# Reading a binder's interface with a gamma-glutamylcyclotransferase family protein

The surface we are looking at belongs to a gamma-glutamylcyclotransferase family protein. It consists mostly of loops, with many acidic side chains and several tyrosines. An 88-residue helical minibinder covered it with its helices and C-terminal tail.

The target: MHHVFVYGTLRKEQTNAHYMQSAICIADKAWTYGKLFDTNEGYPAMTYSSEEKVYGEVYEVNDDILSKLDELEEYTGNAETDLYDRITQTVYVADREIEAYVYLAQDKNMLKKVIISGDWLKYQQGK

The starting binder: GEMSPEAVRYLFKLARMLRRAEDPERKAELKEEIIRELAKFSPEEVKAFGAYMMRFPGDDFSEVAKGVDPEALRRFKERARRILARGA

Predicted structure:
């Protein structure tokens, strides 16, 4: 079993939430250090930042679900080919810290517009 | 014929690799692979792919895109966005 932090279209009620329907949501209000961007392709991407926050959810997923997420995010571990990178990072929930996978932007071409709030859902509501 | 979702994802991956490559020989290899893959599809769909790729920096698909039908491009855009919708 793995923990995955999701911050965009995989979140509850978002367009790809169905990928998570068999997963266990262990935190529906979580954050991690990072800077959030709109890719202008209908989905976000984040980079690491020690000073900014990205808000999202944490799910517990099995190997099959993780494999499908990697496929969706085009992560294989090869920076030449991959759309997103996948790293392990500390995610903060009200009373605890969780080590979770986080998908990061692979390159700067994804970083079109800063989402100052760090929250994809809040950003989508203001559109 | 119409590009399958798998073909669209593969071509976009190749185009992404082409944008990232710095070595001229590697760029030439990727261009040849893209051309080889595009040869499997109709001229109209190939032109639409080329026109759509012009929206990304660093890519030059202008020759491929010549004479694209604006309606074919619009249909391709709608379909590609559904196929390439990502999560994070």
């Amino acid at each position: 079993m793995h923990h995955v932090f999701v911050y965009g279209t995989l979140r509850k009620e978002q367009t790809n939430a169905h990928y998570m329907q068999s997963a266990i949501c262990i935190a529906d209000k979580a954050w991690t250090y990072g800077k959030l961007f709109d890719t202008n392709e209908g989905y976000p991407a984040m980079t690491y930042s020690s000073e900014e926050k990205v808000y999202g959810e944490v799910y517990e997923v099995n190997d099959d679900i993780l494999s499908k997420l990697d496929e969706l995010e085009e992560y294989t571990g090869n920076a030449e080919t991959d759309l997103y990178d996948r790293i392990t990072q500390t995610v903060y929930v009200a009373d605890r810290e969780i080590e979770a996978y986080v998908y990061l932007a692979q390159d700067k071409n994804m970083l079109k517009k800063v989402i100052i709030s760090g929250d994809w859902l809040k950003y989508q509501q203001g559109k | 014929g119409e590009m399958s979702p798998e073909a669209v994802r593969y071509l976009f991956k190749l185009a992404r690799m082409l944008r990232r490559a710095e070595d001229p020989e590697r760029k030439a290899e990727l261009k040849e692979e893209i051309i080889r893959e595009l040869a499997k599809f109709s001229p109209e769909e190939v032109k639409a792919f080329g026109a759509y790729m012009m929206r990304f920096p660093g890519d030059d698909f202008s020759e491929v895109a010549k004479g694209v039908d604006p309606e074919a491009l619009r249909r391709f855009k709608e379909r590609a966005r559904r196929i390439l919708a990502r999560g994070a």

All structures and outcomes here are model predictions, plausible but not verified by experiment. Each variant was compared with the baseline, the best design up to that point. Mutations always refer to the binder, and target residues are identified as such.

## The helices and the tail

We began with F56K/G87L. F56, in helix 3, rested on target E41, while the backbone of G87, in the tail, hydrogen-bonded to target T9 and E73. Predicted engagement fell far below the baseline. No reliable pose emerged, perhaps because leucine crowded the tail.

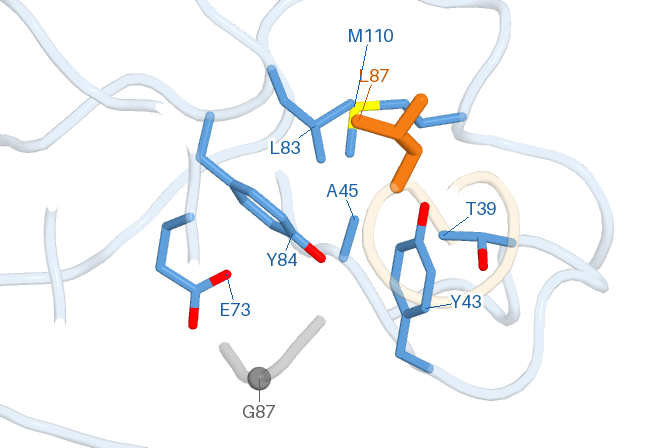
G87L overlaid on the baseline pose near target Y43 and E73, with the old side chain gray, the new one orange and target residues blue. The close-ups each come from a single predicted structure, whose polar contacts are dashed; the discussion ignores those that don't recur across predictions.

Next came R20L/G87A, changing that glycine again. R20, in helix 1, formed a salt bridge with target D107 and hydrogen bonds to the target backbone at A79, E80 and D82. With these mutations, the modelled interaction was severely undermined. Its placement became uncertain; leucine cannot make those polar bonds, though either change could have been responsible.

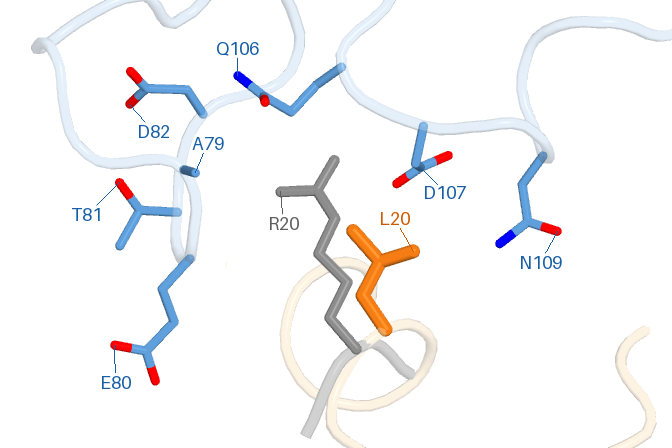
R20L overlaid on the baseline pose near target D82 and D107.

R20S/F56Y altered the same arginine and the ring lying on target E41. The predicted outcome was a large loss. The binder found no convincing position, possibly because serine was too short to reach arginine's partners.

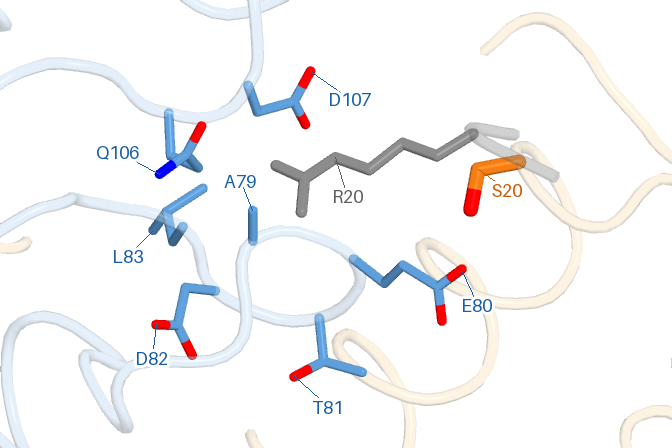
R20S beside target A79, D82 and D107.

In K13A/R86P, K13 of helix 1 had only grazed target E74 and T81. The tail's R86 had paired with target E74, bonded to T9, N16 and L72, and packed against Y43, L83 and Y84. Computed engagement was reduced. Proline kept the T9 bond and much of the packing, but not the salt bridge, and A13 made no steady contact. The pose shifted, with binder R16 leaving target E74, T81 and L83 for E71, which may explain the cost.

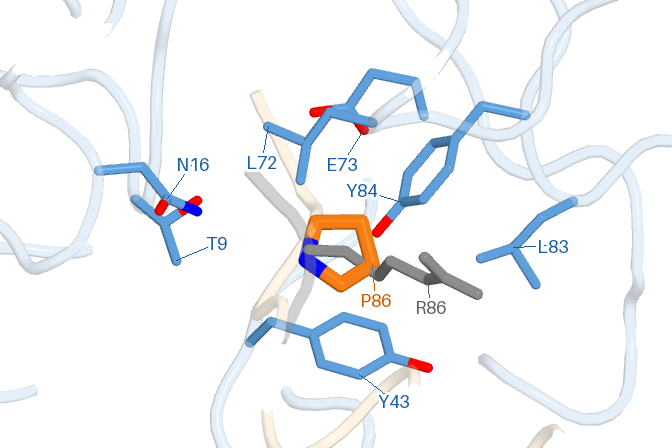
R86P among target Y43, L83 and Y84.

R16Y/R20N replaced R20 and its helix 1 neighbor R16, which paired with target E74, bonded to the T81 backbone and leaned on L83. The predicted interaction was badly weakened. No dependable pose remained, plausibly because both charges facing this acidic patch were gone.

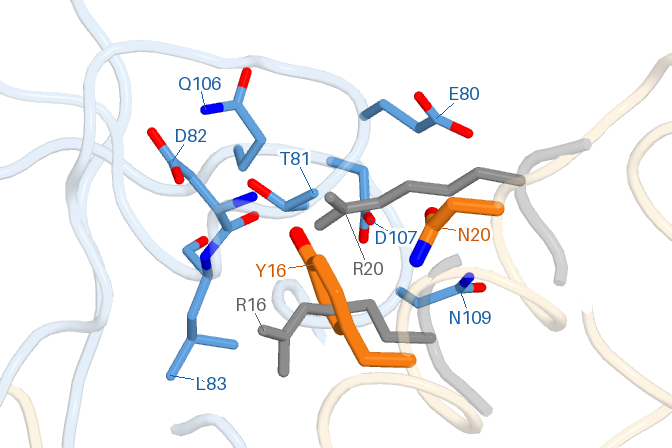
R16Y/R20N overlaid on the baseline pose near target T81, D82 and D107.

## The tail and nearby positions

R86M/A88V changed the arginine paired with target E74 and the terminal alanine, which packed against target Y7 and Y84 and bonded through its backbone to Y7 and E73. The result was a steep loss in modelled engagement. The complex was poorly defined, and branched valine may have been too bulky for the tip.

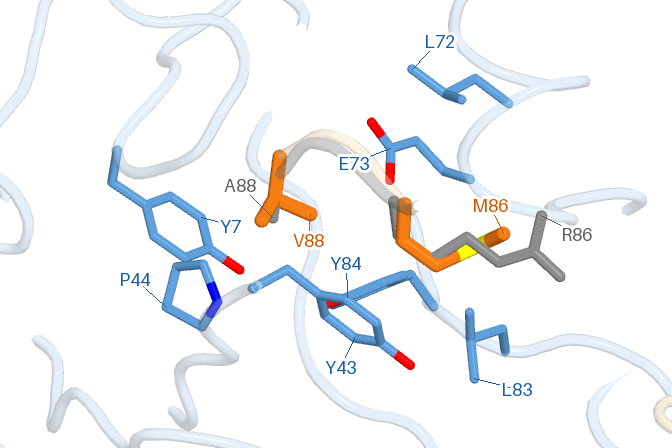
R86M/A88V among target Y7, Y43 and Y84.

M17Y/A88E combined that terminal position with M17, which lay against target E80 and T81 from helix 1. Predicted engagement dropped sharply. There was no trustworthy pose; glutamate would have brought extra bulk and negative charge near target E73.

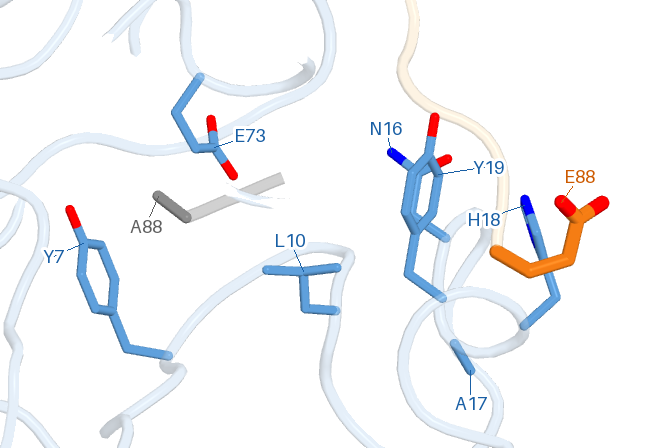
A88E overlaid on the baseline pose near target Y7 and E73.

P57I/L84A involved two loop residues: P57 brushed target N109 and K112, and L84 brushed target Y43. The computed interaction was heavily undermined. The binder lacked a settled position, which such light contacts do not explain.

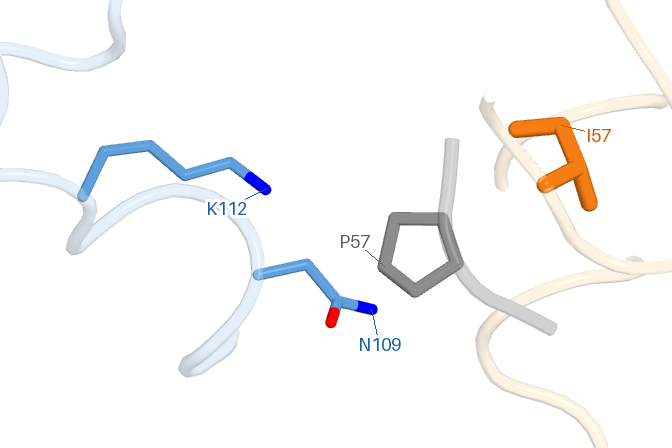
P57I overlaid on the baseline pose near target N109 and K112.

A85P/R86P changed A85, in faint contact with target N16 and L72, along with the well-connected R86. The predicted outcome was a major loss. No clear pose formed, perhaps because consecutive prolines restricted the tail's shape.

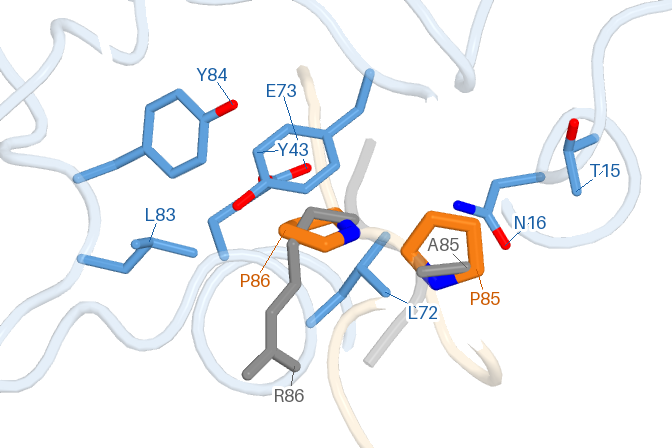
A85P/R86P near target N16, Y43 and L72.

## Helix 1, helix 2 and the tail

K13G/R19A trimmed two helix 1 residues, K13 at the edge of target E74 and T81, and R19 at the edge of target N109. Modelled engagement was greatly reduced. The pose became unreliable, and the contacts offer little explanation, although glycine can destabilize a helix.

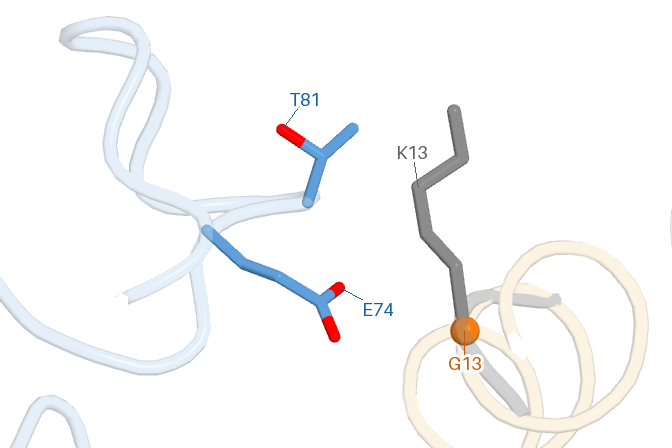
K13G overlaid on the baseline pose near target E74 and T81.

R20K/A88N exchanged the arginine at target D107 and the alanine against target Y7. With this pair, the predicted interaction suffered severely. The model could not place the binder with confidence. Lysine preserved the charge, making the larger terminal residue the likelier culprit.

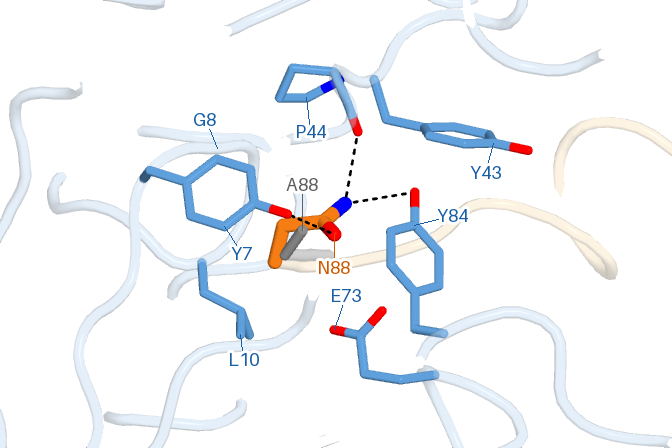
A88N among target Y7, G8 and E73.

L84W/A88L enlarged both the leucine skimming target Y43 and that same alanine. The outcome was a large computed loss. No credible pose appeared, again consistent with little room at the tip.

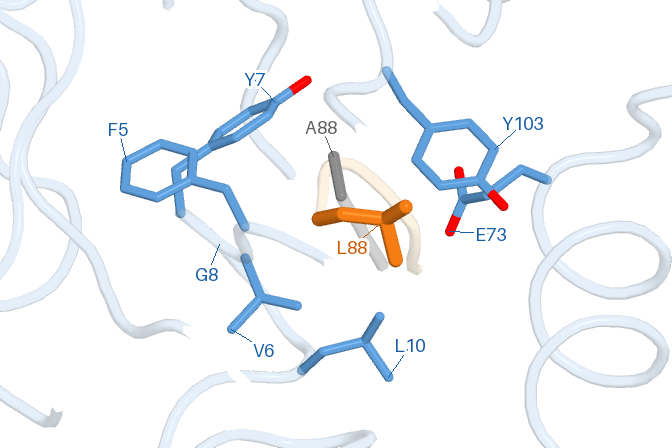
A88L among target V6, Y7 and Y103.

R26Y/L84I revisited L84 and replaced R26, which reached from helix 2 to form a salt bridge with target E80. Predicted engagement ended far below the baseline. The arrangement was uncertain, possibly from losing that bridge, though isoleucine's effect was not isolated.

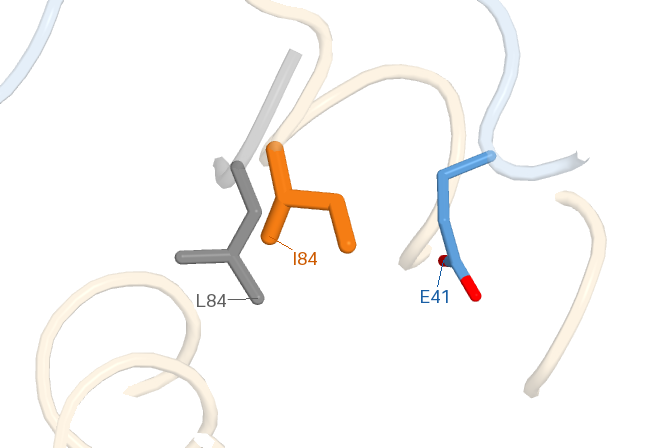
L84I near target E41.

R16A/M17Q changed the helix 1 neighbors covering target E74, E80, T81 and L83. The modelled interaction was deeply undermined. It yielded no firm pose, and alanine presumably could replace neither arginine's reach nor its charge.

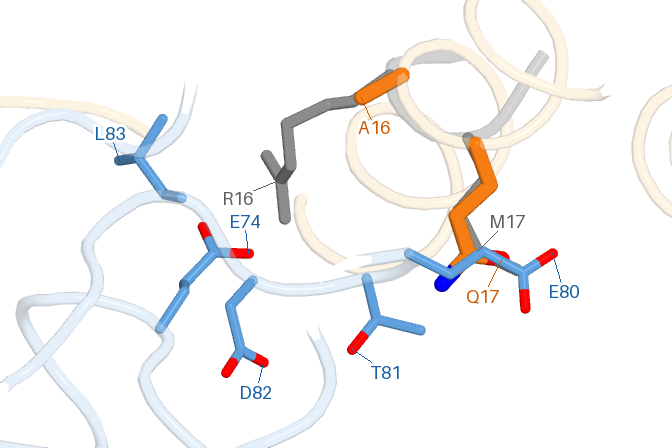
R16A/M17Q overlaid on the baseline pose near target E74, E80 and T81.

R16L/G87E altered the arginine paired with target E74 and the glycine bonded to target T9 and E73. The prediction was a heavy loss of engagement. No pose was well supported; removing a positive charge and adding a negative one probably suited this acidic surface poorly.

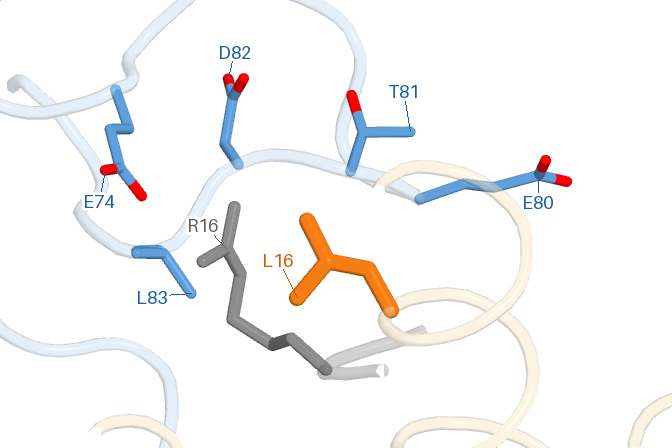
R16L overlaid on the baseline pose near target E74 and L83.

## Helices 3 and 4 with the rest of the interface

F56W/P57G changed the ring on target E41 and the proline brushing target N109 and K112. Predicted engagement improved, and both mutations entered the baseline. W56 retained the E41 packing and added a backbone hydrogen bond to target N109, which G57 only grazed. Binder Y52 and R55 gained contacts with target E41 and N40, respectively, and R16 with D82, while R20 lost its E80 bond. A broader ring beside a flexible glycine may have helped helix 3 settle.

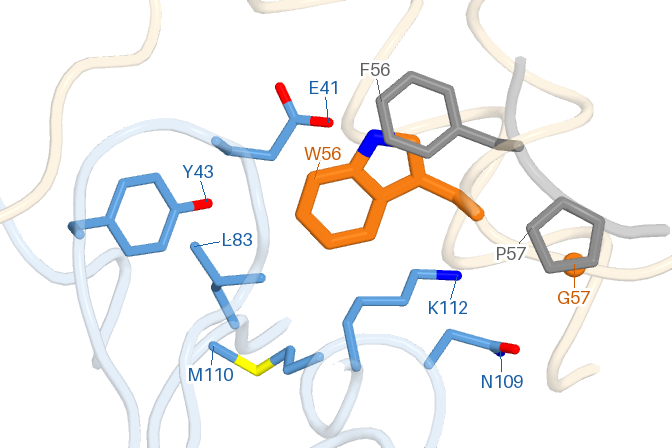
F56W/P57G near target E41, N109 and K112.

On that baseline came R55V/R86P. R55, in helix 3, paired with target E41 and bonded to N40 and K112; R86 still paired with target E74 and packed among the tyrosines. The modelled interaction was reinforced, and both were carried forward. V55 kept only the backbone bond to target K112. P86 gave up the salt bridge but kept the T9 bond and packed on target Y43, E73, L83 and Y84. Binder A85 gained a bond to target N16, and K13 settled on target T81. Proline may have usefully stiffened the tail, but its earlier pairings fared worse, so any benefit seems to depend on context.

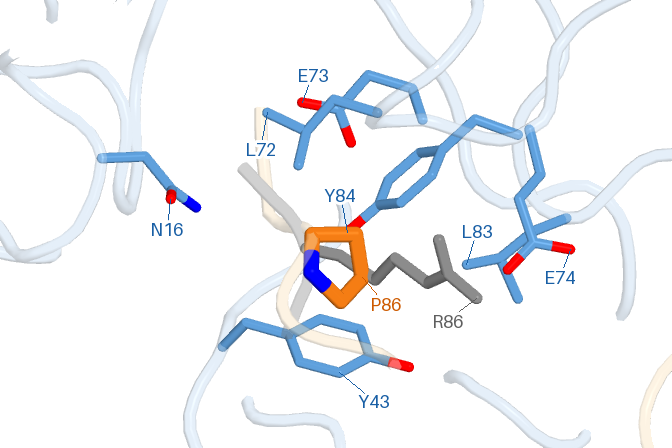
R86P among target Y43, E73, L83 and Y84.

K13L/G87W replaced the lysine now resting on target T81 and the glycine bonded to target T9 and E73. The predicted outcome was a large loss. No reliable pose survived, suggesting, like the other G87 variants, little tolerance for a side chain there.

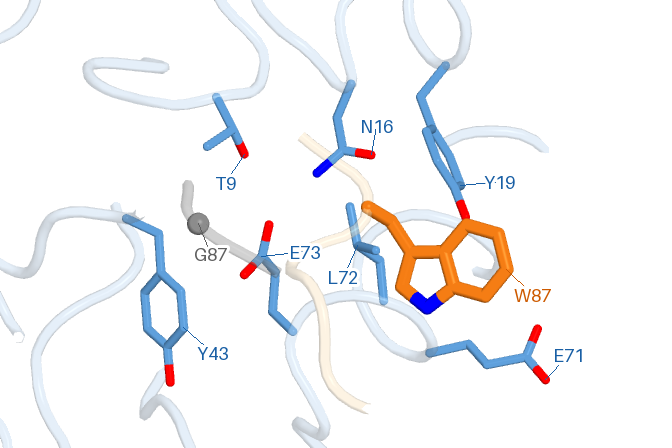
G87W overlaid on the baseline pose near target T9, Y43 and E73.

R20K/K77R changed the arginine engaging target A79, D82, Q106 and D107, and a helix 4 lysine with no steady target contact. Computed engagement rose, and both mutations were kept. K20 bonded to the target backbone at A79, D82 and Q106 and packed on E80 and D107, without the salt bridge. R77 paired with target E41 and bonded to N40, plausibly filling the role R55 had vacated. Binder W56 and R16 gained contacts, while R81 lost its bond to target N40 and G87 lost part of its bonding to T9.

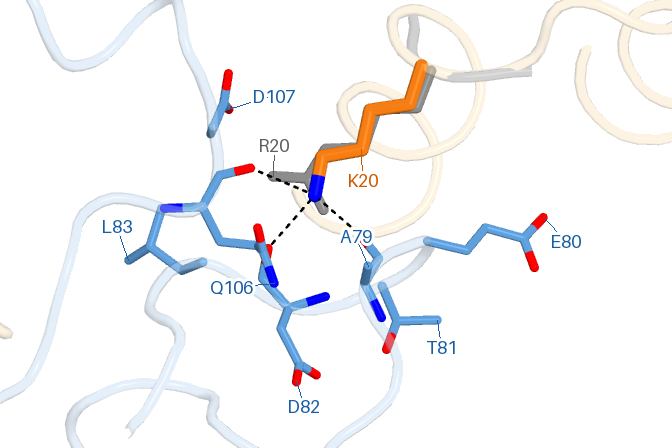
R20K beside target A79, D82, Q106 and D107.

## The whole interface

The best design carried R20K/R55V/F56W/P57G/K77R/R86P. It was predicted to engage far better than the starting binder, with a confidently modelled interface.

Its sequence: GEMSPEAVRYLFKLARMLRKAEDPERKAELKEEIIRELAKFSPEEVKAFGAYMMVWGGDDFSEVAKGVDPEALRRFRERARRILAPGA

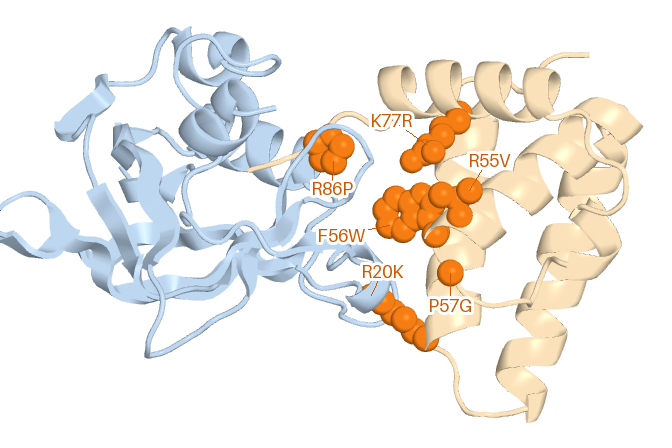
The final complex, with the target pale blue, the binder pale orange and the changed side chains as orange spheres.

So what does this target want? Mutations came in pairs, so individual roles remain inferences. The predictions favor long, positive side chains facing its acids: R16 at target E74, R19 at D107, R26 at E80, and R77 and R81 at E41. They favor lysine or arginine at binder position 20 for bonding to the target's loop backbone, with M17 packing alongside.

Around target E41, N109 and M110, they favor aromatic packing from Y52 and W56, followed by G57. In the tail, they favor a small G87 and A88, with their backbone bonded to target Y7, G8, T9 and E73. Position 86 can pack on target Y43, L83 and Y84 with arginine or, in a suitable context, proline.

The predictions argue against enlarging the last two residues, placing consecutive prolines in the tail, or removing the positive charge at binder positions 16, 20 and 26.